# Tuning a nanobody against an anti-sigma factor antagonist, one substitution at a time

A phenylalanine on a helix, its aromatic ring open to a partner, was the most distinctive feature of this binding site. It belonged to an anti-sigma factor antagonist from bacteria, a type of protein that helps control transcription by binding an anti-sigma factor. The binder was a nanobody, a single antibody domain that meets its target mainly through three loops, CDR1, CDR2 and CDR3.

Target sequence: MQQITTGDFQVIDNCLMIRLPEEIDHHGAGIICENADKYLLREDVGNVVFDFENTRFMDSSGIGLIMGRYRKISCFGGRVYAIHVDRQIQKIFRLSGLNKIVEVLES

Starting nanobody sequence: EVQLVESGGGQVETGGSLRLSCQASGSTSKIPIMAWFRQRPGKEREFVATIFIDGGLVTYGSSVKGRFTISRDNAKSTVYLQMNSLKPEDTAVYYCYARRPGRASWGQGTQVTVSS

Computed backbone of the complex, before any changes:
């Protein structure tokens, strides 16, 4: 049973799928980073997809989580995507500059 | 084409310290991610720490956070693991790992034994 702050992880094809929790704060972001990096070490992971279906809020720690995974996966020629991005999360993306590094996909 | 050689393992008493080194050779230009894993007796190999090419984006496993420090010297193609406040539970074979585009390499491992 996952805790509310730890997210869900699975690898589908060459994409690490990360389902983010309702709120992404400093503690939760740290746990997510640790778990994500275990998967990013795998040869068969070439892209990252962040799933915001359940996410209502993230602070600067959440922004850093996304930027850090972008820096790492870009070394392998990969991309970072986001799905289930509603109007509120899109606003956060624009204000933080994440819209410049994350490709929003319709799901 | 990348060979990884660990060193610095050995036996140490509880509370002691060891520093592991892993030198990469062969086709070693720009290894984006280097890491340490370990395999404790009877357990599966587990993540210890990883470090990005610029020395940043460091991540630790929860069981070693605060006690272990990973660092790298890109001029020497070497990654280090400083292990402090060692516990018997840290007894394991420690493996160096490097990931490059399209490839990953493992070292042969170095034994660390922490006696009570």
């Amino acid at each position: 049973m996952q805790q509310i702050t730890t997210g869900d992880f699975q690898v589908i094809d060459n994409c690490l799928m990360i389902r983010l929790p309702e709120e992404i704060d400093h503690h939760g972001a740290g746990i997510i980073c640790e778990n994500a990096d275990k998967y990013l070490l795998r040869e068969d992971v070439g892209n990252v997809v962040f799933d915001f279906e359940n996410t209502r809020f993230m602070d600067s720690s959440g922004i850093g989580l996304i930027m850090g995974r972008y820096r790492k996966i870009s070394c392998f020629g990969g991309r970072v995507y986001a799905i289930h991005v509603d109007r509120q999360i899109q606003k956060i993306f624009r204000l933080s500059g994440l819209n410049k590094i994350v490709e929003v996909l319709e799901s | 084409e990348v060979q990884l050689v660990e060193s610095g393992g050995g036996q140490v008493e509880t509370g002691g310290s060891l520093r592991l080194s892993c030198q990469a050779s062969g086709s070693t230009s720009k290894i984006p991610i280097m890491a340490w894993f370990r395999q404790r007796p009877g357990k599966e190999r587990e993540f210890v720490a990883t470090i990005f090419i610029d020395g940043g984006l460091v991540t630790y496993g929860s069981s070693v956070k605060g006690r272990f420090t990973i660092s790298r010297d890109n001029a020497k193609s070497t990654v280090y693991l400083q292990m402090n406040s060692l516990k018997p539970e840290d007894t394991a074979v420690y493996y160096c790992y490097a990931r490059r585009p399209g490839r990953a390499s493992w070292g042969q491992g170095t034994q660390v034994t922490v006696s009570s």

Residues are numbered sequentially along each chain as shown, not by an antibody scheme. The phenylalanine was Phe76. Near it on the target's helices lay Leu40, Leu41, Lys72 and Cys75, and the loops added Arg42, Glu43 and Val45. The site was therefore a greasy patch with charged residues around it.

In the starting model, Pro32 and Ile33 of CDR1 and Arg99 and Pro101 of CDR3 all met Phe76. Phe52 and Leu57 of CDR2 lay against Lys72, while Tyr97 of CDR3 reached Leu41.

The structures were modelled, and every effect on binding described here comes from a computed judgement of the interface, not from an experiment. Whether any of these designs truly binds is unknown.

Each variant was built on the running best, and replaced it only if predicted to be better. When two substitutions were made together, their effects could not be separated.

## 1. p.Tyr97Thr with p.Arg99Thr

Scored p.Tyr97Thr with p.Arg99Thr. Predicted verdict: loss. Both positions were in CDR3. The side chain of Tyr97 had hydrogen-bonded to the backbone of the target's Leu41 and rested against that residue. The side chain of Arg99 had done more, hydrogen-bonding to the backbone of Leu40, Arg42 and Val45 while contacting Arg42, Glu43 and Phe76. Neither threonine was placed confidently in the model. Threonine is much shorter than either original residue, so lost reach was a likely reason. The starting design remained the running best.

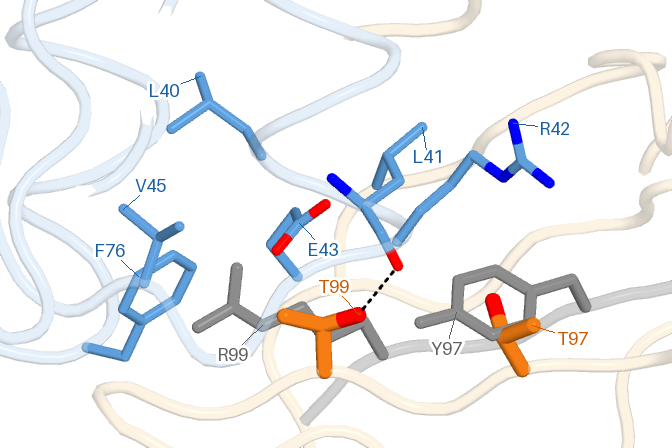
Close-up of p.Tyr97Thr and p.Arg99Thr near target residues Leu40, Leu41, Arg42, Glu43, Val45 and Phe76, with the old side chains gray, the new ones orange and the target's residues blue. In every panel, a dashed line is a polar contact in that particular model; the description keeps to bonds found in a majority of the models.

## 2. p.Tyr97Trp with p.Arg100Lys

With p.Tyr97Trp and p.Arg100Lys in place, predicted binding fell. Tyr97 again gave up its place beside the target's Leu41, this time to a larger aromatic residue. Its neighbor Arg100, also in CDR3, had made only slight contact with Phe76, and lysine kept the positive charge there. The model settled on no reliable position for either new side chain. Tryptophan is bulkier than tyrosine and lacks its hydroxyl, so it may have been a poor substitute at Leu41, though the pair left this unproven. The running best was unchanged.

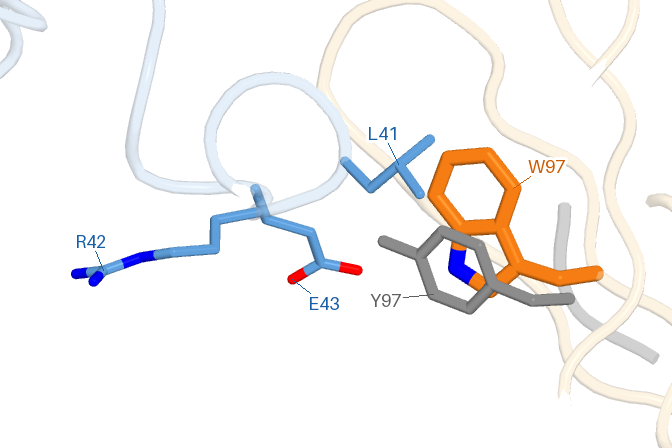
Close-up of p.Tyr97Trp beside target residues Leu41, Arg42 and Glu43.

## 3. p.Ala104Glu

Entry note: the p.Ala104Glu variant of this binder was predicted to bind the target less tightly than the running best. Ala104 sat in CDR3, where its backbone hydrogen-bonded to the target's Glu43 and its small side chain lay close to the same residue. The new glutamate had no dependable placement. Because this was a single substitution, the predicted loss belonged to it alone. The likely reason was charge: it set a second acid beside Glu43, and like charges repel. Ala104 was kept.

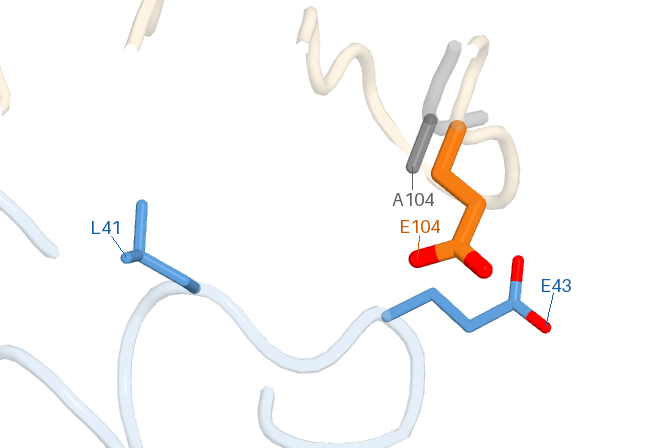
Close-up of p.Ala104Glu near target residues Leu41 and Glu43.

## 4. p.Asp54Gln

The p.Asp54Gln mutation was predicted to compromise affinity for the target. Asp54 was a CDR2 residue at the edge of the interface, with only a light touch on the target's Arg71. Glutamine is longer and still polar, but it carries no charge, and the model gave it no confident position. An acid near Arg71 and Lys72 should be favorable, so losing the negative charge was a plausible cause. The variant was set aside.

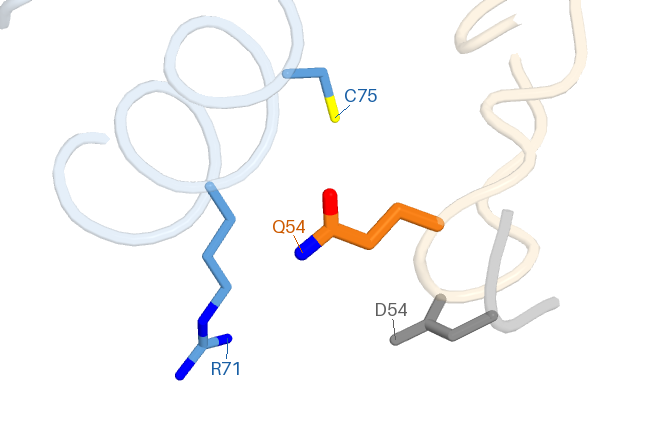
Close-up of p.Asp54Gln near target residues Arg71 and Cys75.

## 5. p.Leu57Val with p.Thr59Ser

The binder was altered by p.Leu57Val and p.Thr59Ser, and its modelled grip on the target was kept about as it was. Both residues were in CDR2. Leu57 had lain against the target's Lys72, and the smaller Val57 did the same. Thr59 had brushed Glu34 and Asp37; Ser59 kept only the slight contact with Glu34. One greasy side chain had replaced another at Lys72, which may be why so little changed. With no predicted gain, the pair was not carried forward.

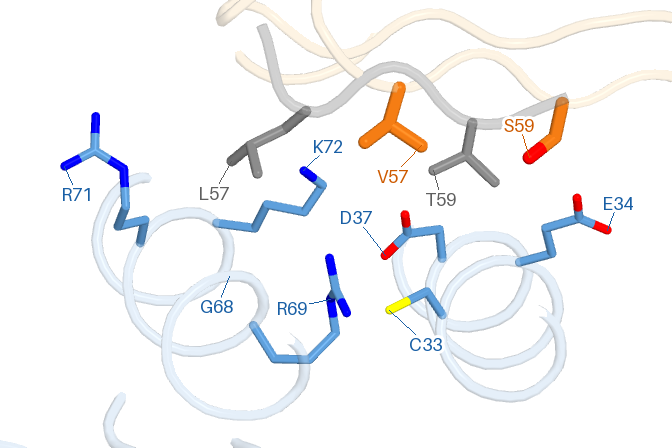
Close-up of p.Leu57Val and p.Thr59Ser, with target residues including Glu34, Asp37, Arg71 and Lys72.

## 6. p.Asp54Glu with p.Arg100Leu

Predicted change in binding for p.Asp54Glu with p.Arg100Leu: none to speak of. In CDR2, Asp54 had lightly touched the target's Arg71, whereas Glu54 lightly touched Cys75. In CDR3, Leu100 kept the faint contact with Phe76 that Arg100 had made. Glutamate is about as long as the glutamine of variant 4 but keeps the acid's charge, which fitted the idea that charge mattered at position 54. The second substitution kept that comparison from being clean. The running best stood.

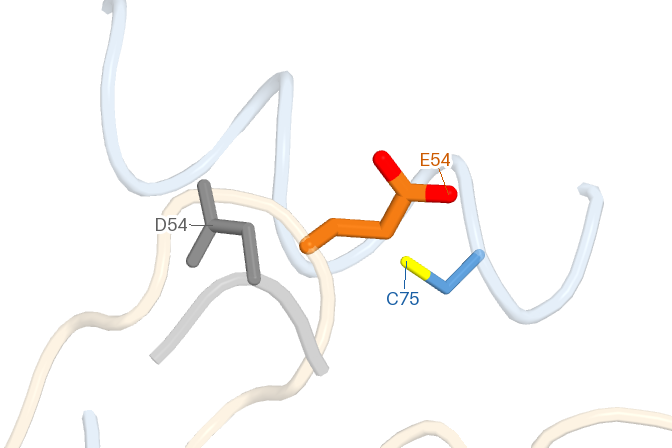
Close-up of p.Asp54Glu near target residue Cys75, with the old binder laid onto the new pose.

## 7. p.Phe52Val

Scored p.Phe52Val. Predicted verdict: loss. Phe52 was a CDR2 residue whose aromatic ring lay against the target's Lys72. Valine is also greasy, but it is much smaller and has no ring, and the model could not place it with confidence. The substitution was made alone, so the predicted loss was its own. The likeliest reason was the loss of a broad aromatic surface beside Lys72. Phe52 stayed.

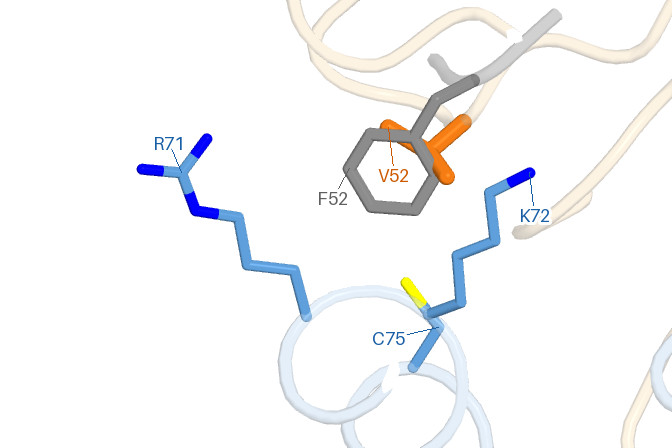
Close-up of p.Phe52Val near target residues Arg71, Lys72 and Cys75.

## 8. p.Phe52Lys with p.Arg99Leu

With p.Phe52Lys and p.Arg99Leu in place, predicted binding fell. The first substitution replaced the ring beside the target's Lys72 with another lysine. The second removed the CDR3 arginine whose side chain hydrogen-bonded to the backbone of Leu40, Arg42 and Val45. Neither replacement settled into a trustworthy position. Leucine cannot form such hydrogen bonds through its side chain, and lysine facing lysine invites repulsion, so either change could have done the harm. Neither was retained.

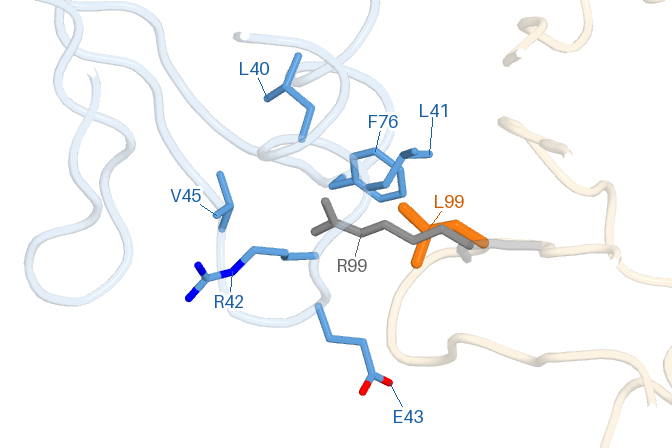
Close-up of p.Arg99Leu near target residues Leu40, Leu41, Arg42, Glu43, Val45 and Phe76, with the variant laid onto the earlier design's pose.

## 9. p.Phe52Arg

Entry note: the p.Phe52Arg variant of this binder was predicted to bind the target less tightly than the running best. Here the CDR2 position facing Lys72 was tested with a basic residue and no second substitution. Arginine is long enough to offer plenty of contact, yet its modelled position was not reliable. Size alone was evidently not enough. Positive charge close to the target's Lys72 and Arg71 was the probable problem. Phe52 was retained once more.

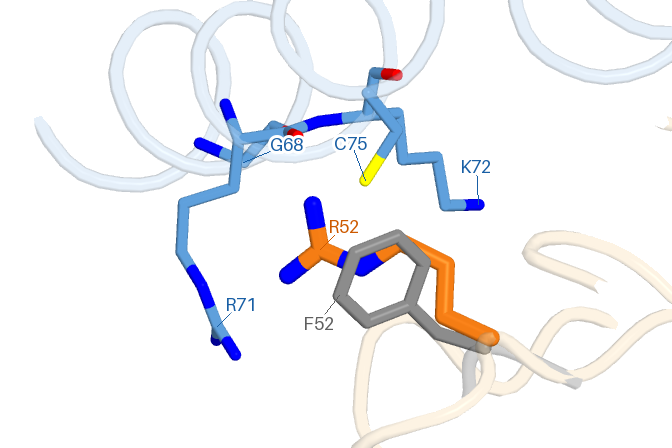
Close-up of p.Phe52Arg near target residues Gly68, Arg71, Lys72 and Cys75, with the variant laid onto the earlier design's pose.

## 10. p.Tyr97Ser with p.Arg99Gln

The p.Tyr97Ser and p.Arg99Gln mutations were together predicted to compromise affinity for the target. They returned to the two CDR3 side chains that hydrogen-bonded to the target's backbone, Tyr97 at Leu41 and Arg99 at Leu40, Arg42 and Val45. Both replacements were polar, but neither had a confident place in the model. Serine and glutamine are shorter than the residues they replaced, so polarity without reach may not have sufficed. The original pair remained.

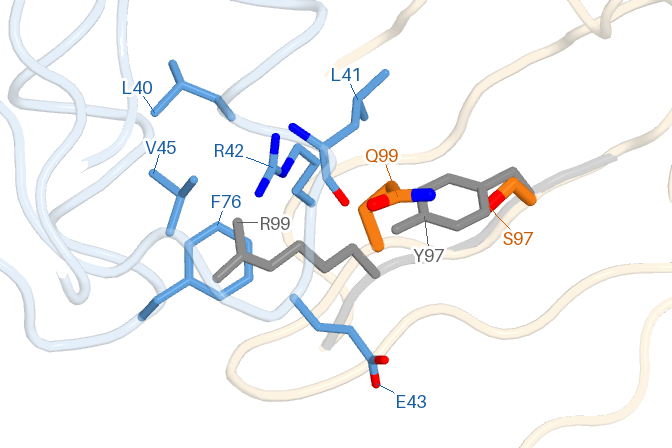
Close-up of p.Tyr97Ser and p.Arg99Gln near target residues Leu40, Leu41, Arg42, Glu43, Val45 and Phe76, with the variant laid onto the earlier design's pose.

## 11. p.Leu57Gln

The binder was altered by p.Leu57Gln, and its modelled grip on the target was thereby tightened. In CDR2, Leu57 had offered the target's Lys72 only greasy contact. Gln57 stayed against Lys72 and added a hydrogen bond to it. A polar side chain is a more natural partner for a charged lysine than leucine is, which probably explained the predicted gain. As a single substitution, it could take the credit. This variant became the running best.

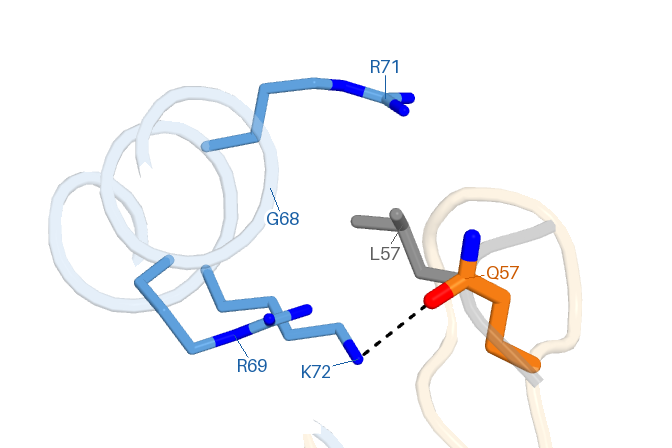
Close-up of p.Leu57Gln near target residues Gly68, Arg69, Arg71 and Lys72.

## 12. p.Pro101Arg

Predicted change in binding for p.Pro101Arg: a decrease. Pro101, in CDR3, had rested against the target's Phe76. Arg101 kept that contact, and its side chain gained a hydrogen bond to the backbone of Phe76. Elsewhere, Arg99 picked up contact with Leu41. On contacts alone this looked like an improvement, so they did not explain the predicted loss. The variant with Gln57 and Pro101 remained the running best.

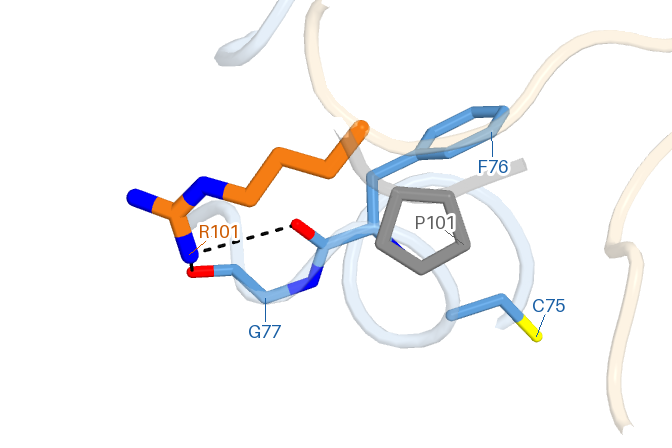
Close-up of p.Pro101Arg near target residues Cys75, Phe76 and Gly77.

## 13. p.Ile33Trp with p.Pro101Met

Scored p.Ile33Trp with p.Pro101Met. Predicted verdict: loss, and a large one. In the running best, Ile33 of CDR1 nestled against the target's Leu40 and Phe76, and Pro101 of CDR3 also met Phe76. Neither tryptophan nor methionine could be placed with confidence. Tryptophan is far larger than isoleucine and may have been too big for that spot, but the pair could not show which substitution did more damage. Both were dropped.

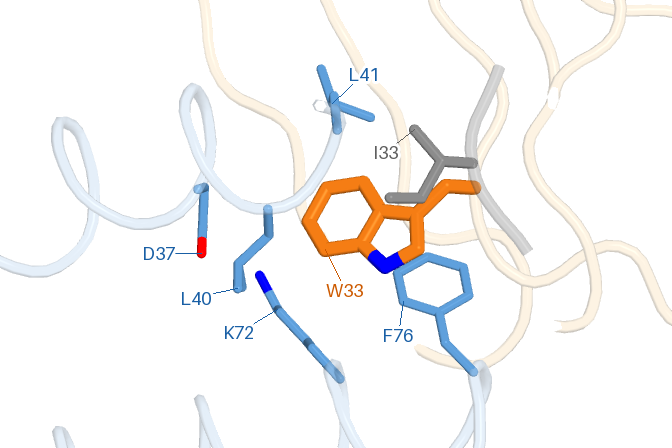
Close-up of p.Ile33Trp near target residues Asp37, Leu40, Leu41, Lys72 and Phe76.

## 14. p.Phe52Trp with p.Gly55Leu

With p.Phe52Trp and p.Gly55Leu in place, predicted binding rose. Both were CDR2 positions. Phe52 had touched the target's Asp37, Leu40 and Lys72; Trp52 gave up Asp37 but kept the other two and added Cys75 and Phe76. Gly55 had made no steady contact, while Leu55 lay against Lys72 and Cys75. There were costs: Ile33 lost Leu40, Phe47 lost Lys38 and Thr59 lost Glu34. Extra greasy surface over the helix probably outweighed them, though the credit had to be shared. The pair was carried forward into a new running best.

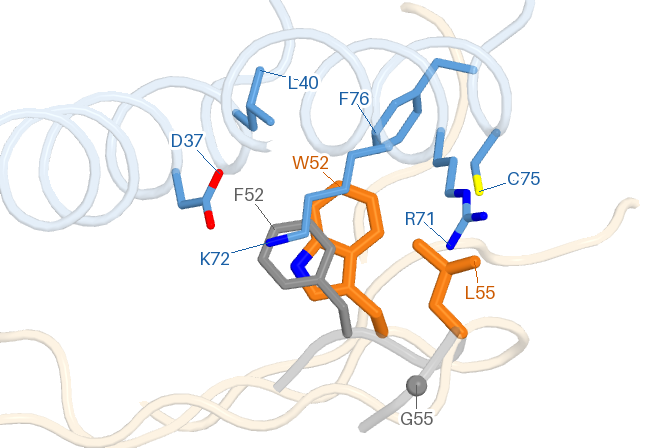
Close-up of p.Phe52Trp and p.Gly55Leu near target residues Asp37, Leu40, Arg71, Lys72, Cys75 and Phe76.

## 15. p.Pro32Val with p.Gln57Asp

Entry note: the p.Pro32Val and p.Gln57Asp variant of this binder was predicted to bind the target more tightly than the running best. In CDR1, Val32 touched the same target residues as Pro32, Cys75 and Phe76. In CDR2, Asp57 exchanged the hydrogen bond of Gln57 for a salt bridge with Lys72, and still lay against it. Opposite charges attract, so the aspartate offered the clearer reason for the gain, but a contribution from Val32 could not be excluded. Both substitutions entered the running best.

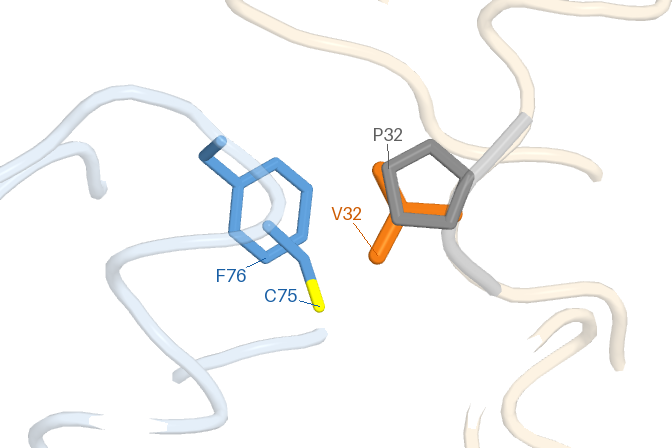
Close-up of p.Pro32Val near target residues Cys75 and Phe76.

## 16. p.Arg100Met with p.Pro101Arg

The p.Arg100Met and p.Pro101Arg mutations were together predicted to spare affinity for the target, leaving it about level. In CDR3, Met100 kept the faint contact with Phe76. Arg101 again met Phe76 and hydrogen-bonded to its backbone through its side chain, while Leu55 gained contact with Arg71. The added contacts brought no predicted gain. Arg101 had been unfavorable in variant 12, but the background and its partner had both changed since, so the difference could not be assigned. The running best was not replaced.

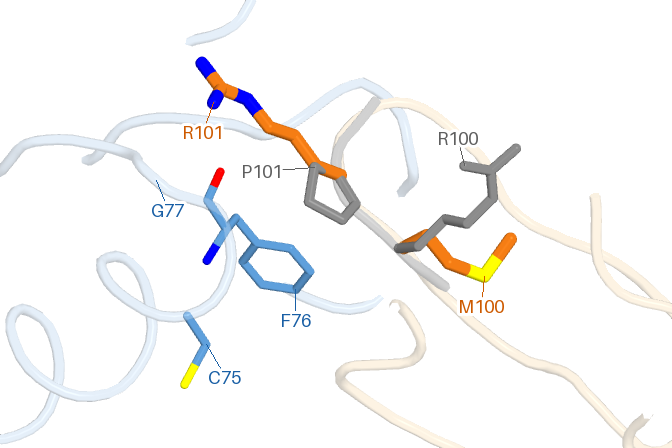
Close-up of p.Arg100Met and p.Pro101Arg near target residues Cys75, Phe76 and Gly77.

## The final design

The overall best was the variant from section 15. Relative to the start it carried p.Pro32Val, p.Phe52Trp, p.Gly55Leu and p.Leu57Asp, and it was predicted to bind far better than the starting nanobody. Its interface was modelled with confidence.

Final nanobody sequence: EVQLVESGGGQVETGGSLRLSCQASGSTSKIVIMAWFRQRPGKEREFVATIWIDLGDVTYGSSVKGRFTISRDNAKSTVYLQMNSLKPEDTAVYYCYARRPGRASWGQGTQVTVSS

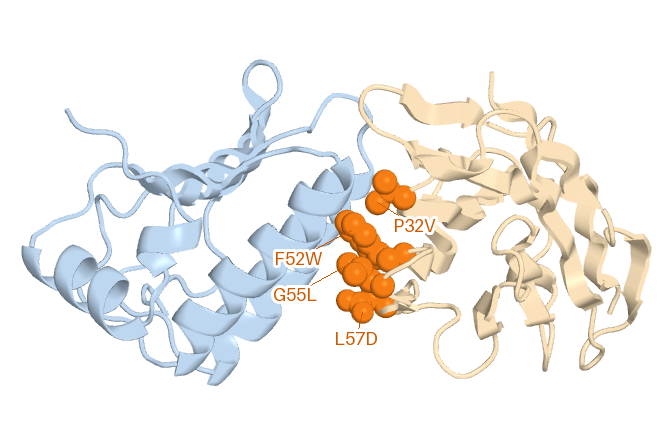
The whole final complex, with the target pale blue, the binder pale orange and the side chains that differ from the start, at positions 32, 52, 55 and 57, as orange spheres.

## What this target wants from a binder

The predictions favored a binder that covered the greasy helix surface around Leu40, Cys75 and Phe76 and answered the charge of Lys72. At binder position 52 they favored a broad aromatic: valine and arginine each lost alone, lysine lost in a pair, and tryptophan gained alongside Leu55. At position 57, leucine and valine were about equal, glutamine was better, and aspartate was better still, though it arrived with Val32.

In CDR3, the predictions favored keeping Tyr97 and Arg99, whose side chains hydrogen-bonded to the target's backbone. Every replacement tried at either position lost, but always in a pair. Ala104 was best left small and uncharged beside Glu43. Position 54 appeared to prefer an acid, while position 100 seemed tolerant, since leucine and methionine there each came with a level result.

The predictions advised against positive charge at position 52, facing Lys72, and against an acid at position 104, facing Glu43. They also gave reason for caution about tryptophan at position 33, although it was tried only with Met101. Position 101 carried a broader lesson: arginine there added a hydrogen bond without any predicted gain, so a longer list of contacts did not guarantee a better design.